Researcher: This site on a DUF4376 domain-containing protein from Pseudomonas mixes greasy and charged side chains across its helices. How does a minibinder cover the former without stranding the latter?

The target: MIDFSQAVTKEMKAAATLELTRGQIAARRYDAETAGITVGGMFVDTGRDSQALITGAALSAFMDDTYVCNWKTPDGFIQLDGPTLISVSKAVRQHVQACFDRESELISALDARTFTEEMLKQGWPA

The starting binder: YYYYFYAAVIILLLRRLPSLSGKRREKALDLLDIFAPNFFDSWYDANPGNYEAYRRWRRWWRS

Modeller: Every structure and binding outcome here is a computed prediction, not a measurement. Each design mutates the template, the best binder so far, and only improvements carry forward.

Researcher: Which way, if any, do proline in place of Asp41 and lysine in place of Arg58 move binding?

Modeller: Sharply downward, in the prediction. Asp41 forms a salt bridge with target Arg93, and Arg58 hydrogen-bonds to target Gln97. The variant has no reliable placement. Proline may also disrupt helix 2, but neither mutation is isolated.

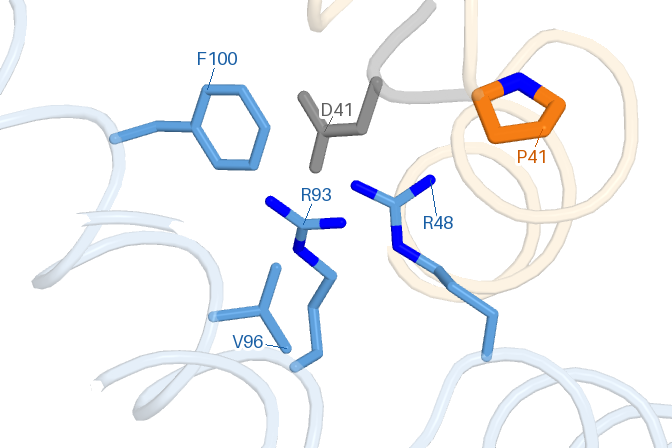
Proline (orange) in place of Asp41 (gray), overlaid on the template's pose, with target Arg93 and Phe100 (blue). These views use one predicted model apiece and draw its polar contacts as dashes; a bond that most other predictions lack is treated as absent in the text.

Researcher: True or false: glutamine in place of Ser42 weakens binding?

Modeller: False; predicted binding is much tighter, making this the template. Either residue only grazes target Arg48. Binder Tyr44 gains packing against target Glu103 and binder Arg24 loses a salt bridge, which hardly explains the gain.

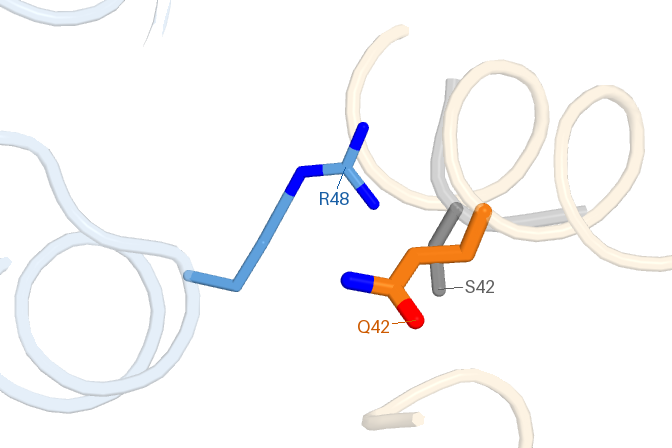
Glutamine in place of Ser42, with target Arg48.

Researcher: Gain, loss or no change from proline in place of Lys27?

Modeller: A large predicted loss. Lys27 rests against target Phe62, whereas the variant finds no dependable fit. Proline lacks a backbone amide hydrogen and probably distorts helix 2.

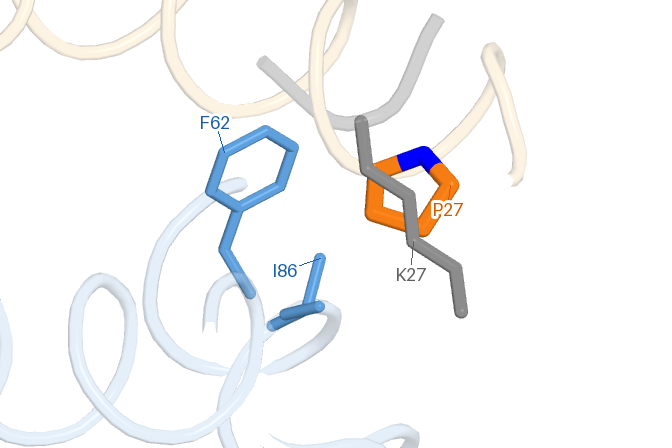
Proline in place of Lys27, with target Phe62 and Ile86.

Researcher: Where do aspartate in place of Gln42 and lysine in place of Tyr44 take binding?

Modeller: Far downward, as modelled, leaving the pose uncertain. Gln42 makes little contact, but Tyr44 lies against target Phe100 and hydrogen-bonds to target Glu103. Losing that ring is a plausible cause, though aspartate may contribute.

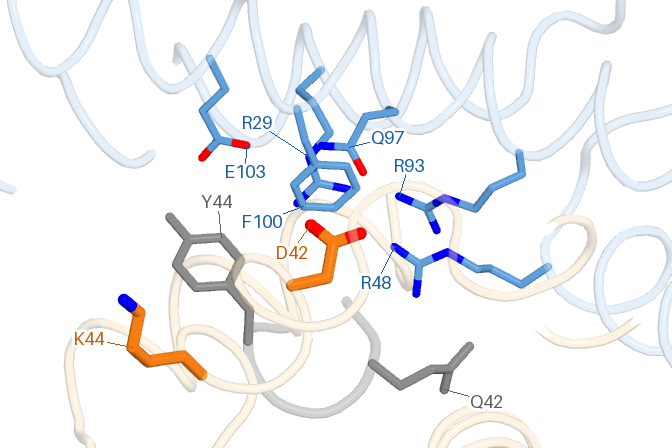
Lysine in place of Tyr44 and aspartate in place of Gln42, overlaid on the template's pose, with target Arg48, Phe100 and Glu103.

Researcher: True or false: arginine in place of Tyr54 loosens binding?

Modeller: True, predicted binding is far weaker. Both residues reach target Phe100 from helix 3, and contacts appear elsewhere, so the cause is unclear. Perhaps this position prefers an aromatic ring.

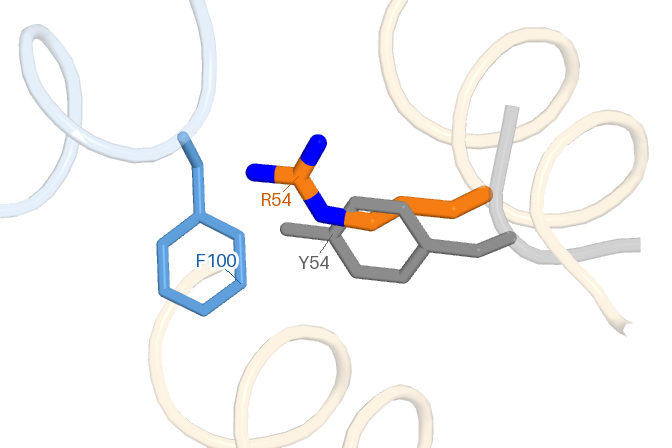
Arginine in place of Tyr54, with target Phe100.

Researcher: Gain, loss or no change from glutamine in place of Ala28 and tyrosine in place of Arg58?

Modeller: A large computed loss, without a trustworthy pose. Ala28 sits against target Phe62, where glutamine may be too bulky. Arg58 pairs with target Asp101 in this template, a salt bridge tyrosine cannot make. Either could matter.

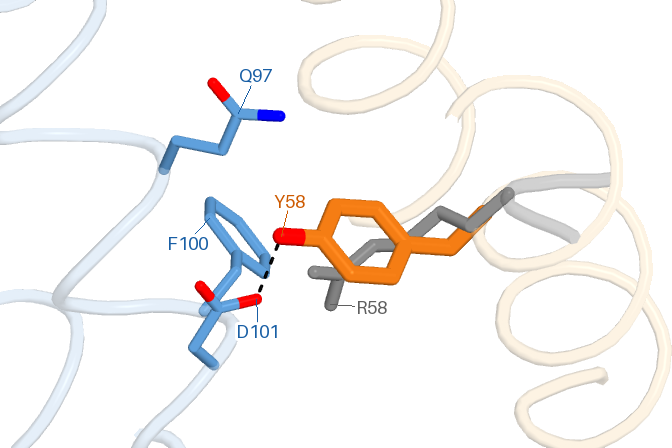
Tyrosine in place of Arg58, with target Gln97, Phe100 and Asp101.

Researcher: Which way does binding go with aspartate in place of Asn38 and histidine in place of Asp41?

Modeller: Steeply downward, by prediction. The salt bridge to target Arg93 moves from position 41 to 38, previously a hydrogen-bond partner, while His41 touches target Arg48 and Phe100. The binder shifts, and its Tyr2 leaves target Asp49. Relocating the charge apparently fails to compensate.

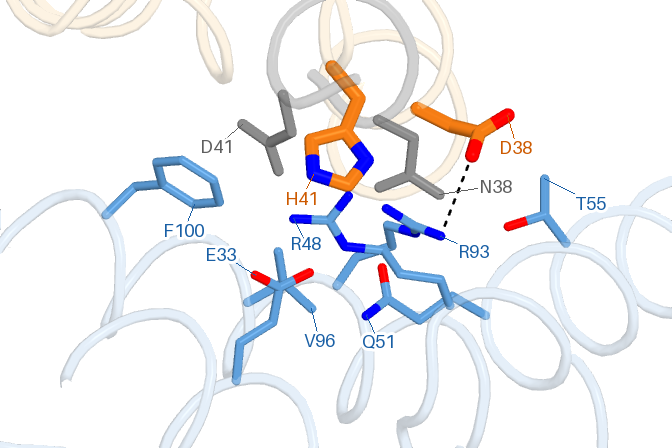
Histidine in place of Asp41 and aspartate in place of Asn38, with target Arg48, Arg93 and Phe100.

Researcher: True or false: phenylalanine in place of Asn38 binds less tightly than the template?

Modeller: False; it is predicted to bind more tightly, and carries forward. A hydrogen bond to target Arg93 gives way to packing against target Gln51, Arg93 and Val96. The ring likely buries nonpolar surface that asparagine cannot cover.

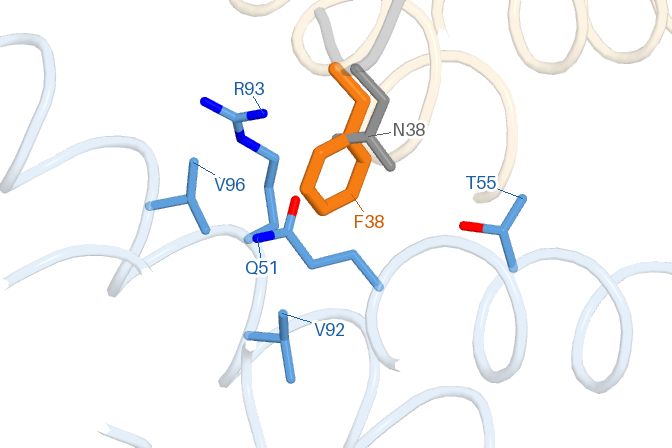
Phenylalanine in place of Asn38, with target Gln51, Arg93 and Val96.

Researcher: Gain, loss or no change from tryptophan in place of both Asp30 and Asp45?

Modeller: A heavy predicted loss, with no credible placement. Asp30 only brushes target Lys90, but Asp45 forms salt bridges with target Arg29 and Arg48. Removing those is the likelier cause, although either bulky ring could interfere.

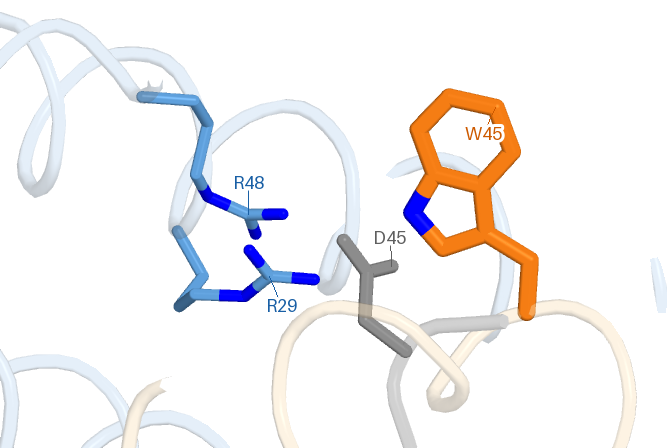
Tryptophan in place of Asp45, with target Arg29 and Arg48.

Researcher: In what direction, if any, does serine in place of Arg55 move binding?

Modeller: Predicted binding stays about level, so the template stands. Arginine just skims target Ser108 and serine makes no lasting contact, suggesting a peripheral position.

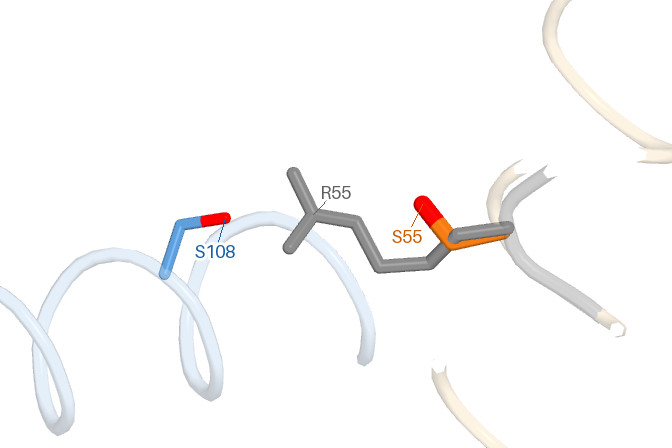
Serine in place of Arg55, with target Ser108.

Researcher: True or false: glutamine in place of Lys27 with alanine in place of Phe35 weakens binding?

Modeller: False; modelled binding tightens, and both stay. Gln27 keeps the contact with target Phe62 and adds target Ile86, while Ala35 gives up target Thr55. Binder Leu13 and Leu20 gain contacts with target Leu59 and Phe62, respectively. The helices may settle better, through either mutation.

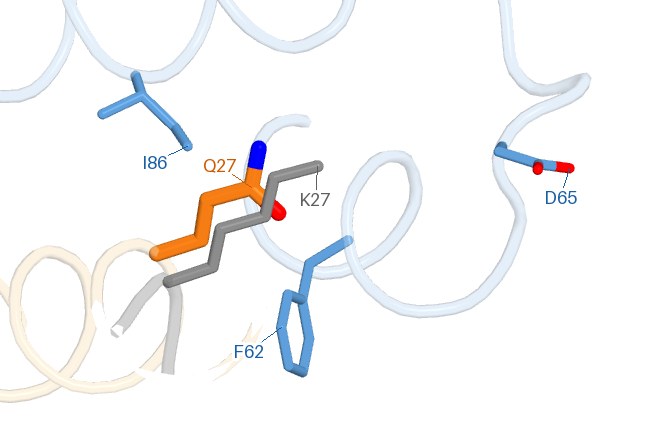
Glutamine in place of Lys27, with target Phe62 and Ile86.

Researcher: Gain, loss or no change from asparagine in place of Asp41 and leucine in place of Ala53?

Modeller: A large loss in predicted binding. Asparagine still touches target Phe100 but loses the salt bridge to target Arg93. Neither residue at 53 holds a target contact, so the missing charge is the stronger suspect.

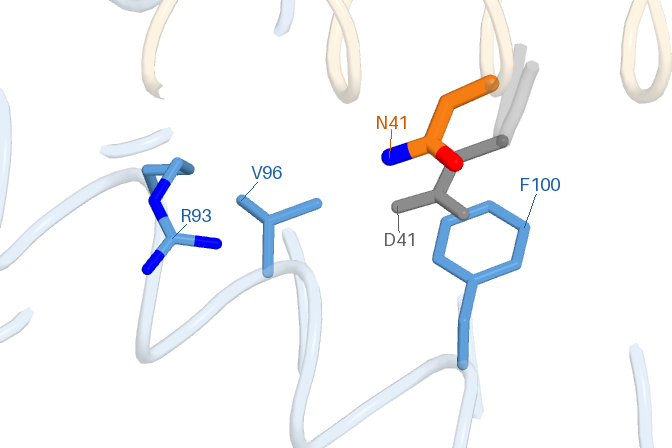
Asparagine in place of Asp41, with target Arg93 and Phe100.

Researcher: Which way does methionine in place of Tyr54 move binding?

Modeller: Downward, as computed. Methionine leans on target Phe100, which tyrosine now scarcely reaches, but binder Gln42 and Arg58 lose contacts with target Arg48 and Ser104, respectively. Tyrosine may help position the helices.

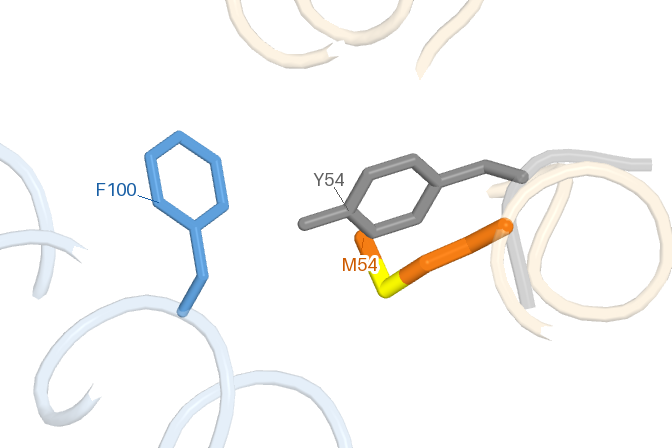
Methionine in place of Tyr54, with target Phe100.

Researcher: True or false: tyrosine in place of Gln27 with histidine in place of Asp33 loosens binding?

Modeller: False; predicted binding improves, and both join the template. Tyr27 retains target Phe62 and Ile86, adding packing and backbone hydrogen bonds at target Ala58 and Gly82. His33 loses aspartate's faint touch on target Arg93. Tyrosine's ring and hydroxyl look well matched here, though their effect is not isolated.

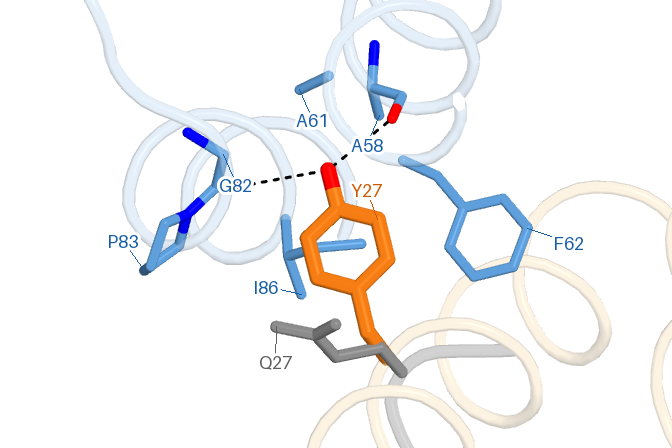
Tyrosine in place of Gln27, with target Ala58, Phe62, Gly82 and Ile86.

Researcher: Gain, loss or no change from glutamine in place of Tyr27 and asparagine in place of Asp41?

Modeller: A large modelled loss. The hydrogen bonds to target Ala58 and Gly82 disappear, along with the salt bridge to target Arg93. Both losses may contribute.

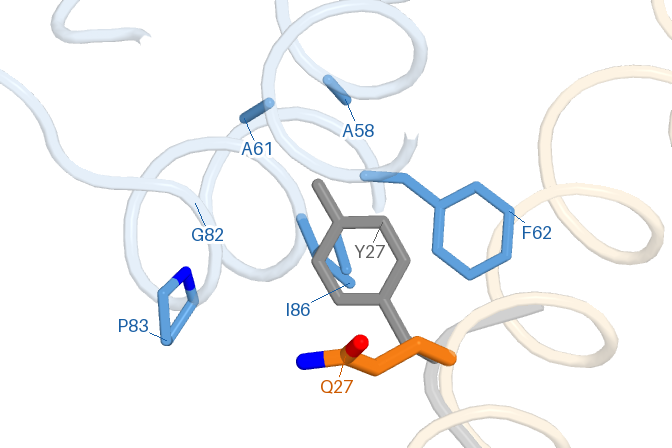
Glutamine in place of Tyr27, with target Ala58, Phe62, Gly82 and Ile86.

Researcher: Where do glycine in place of Pro37 and valine in place of Tyr51 take binding?

Modeller: Downward, in the prediction. Glycine trades packing against target Arg93 for a hydrogen bond from its own backbone. Valine keeps target Ile107 but loses tyrosine's hydrogen bond to target Ser104, and binder Arg62 loses its salt bridge to target Asp101. Added flexibility or weaker helix 3 anchoring could be responsible.

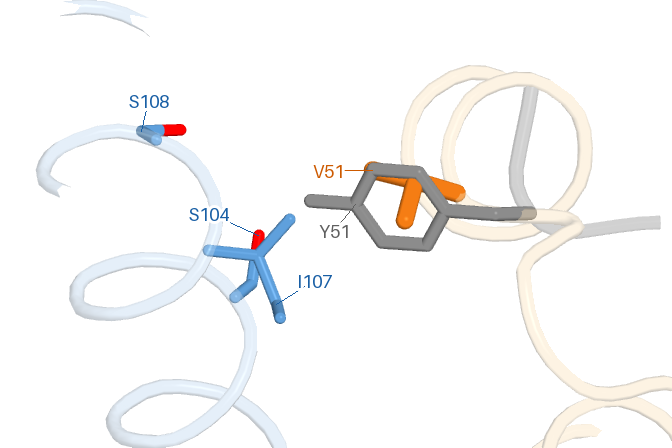
Valine in place of Tyr51, with target Ser104 and Ile107.

Researcher: True or false: glutamine in place of Pro37 weakens binding?

Modeller: True, it is predicted to bind less tightly. Both residues touch target Arg93, but binder Phe38 exchanges target Val96 for Val92, and binder Tyr44 loses its hydrogen bond to target Glu103. Proline may set a useful local helix shape.

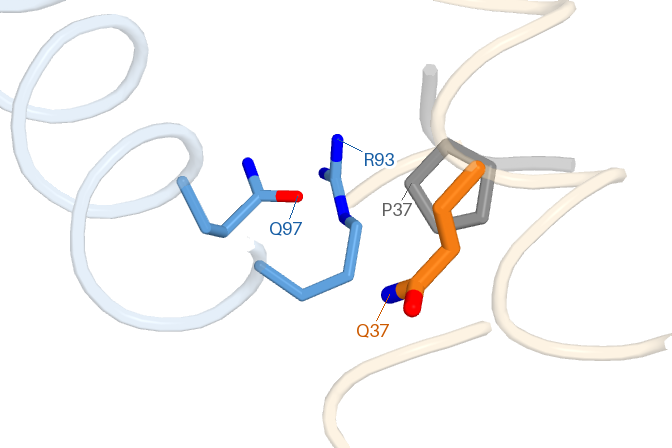
Glutamine in place of Pro37, with target Arg93 and Gln97.

Researcher: Which design comes out best?

Modeller: The one carrying Tyr27, His33, Ala35, Phe38 and Gln42, with a confident pose and far better predicted binding than the start: YYYYFYAAVIILLLRRLPSLSGKRREYALDLLHIAAPFFFDQWYDANPGNYEAYRRWRRWWRS

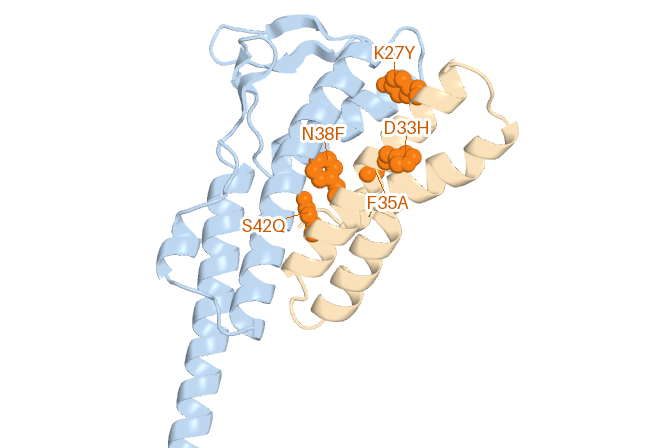
The final complex, with the target pale blue, the binder pale orange and side chains differing from the start as orange spheres.

Researcher: What does this target want from a binder?

Modeller: The predictions favor an interface carried largely by helix 2. Binder acids at 41 and 45 meet the target's arginines, phenylalanine at 38 covers target Val96, and tyrosines at 27 and 44 combine ring packing with hydrogen bonds. Of these choices, only Phe38 is supported by a single mutation. Binder Val9, Leu13 and Leu31 supply nonpolar cover around target Leu59 and Phe62, while binder Arg58 and Arg62 pair with target Asp101.

The predictions also favor binder Gln42, Tyr54 and Pro37, for less evident reasons. They argue against proline at 27 and, from paired mutations, against removing the acid at 41 or 45 or the ring at 44.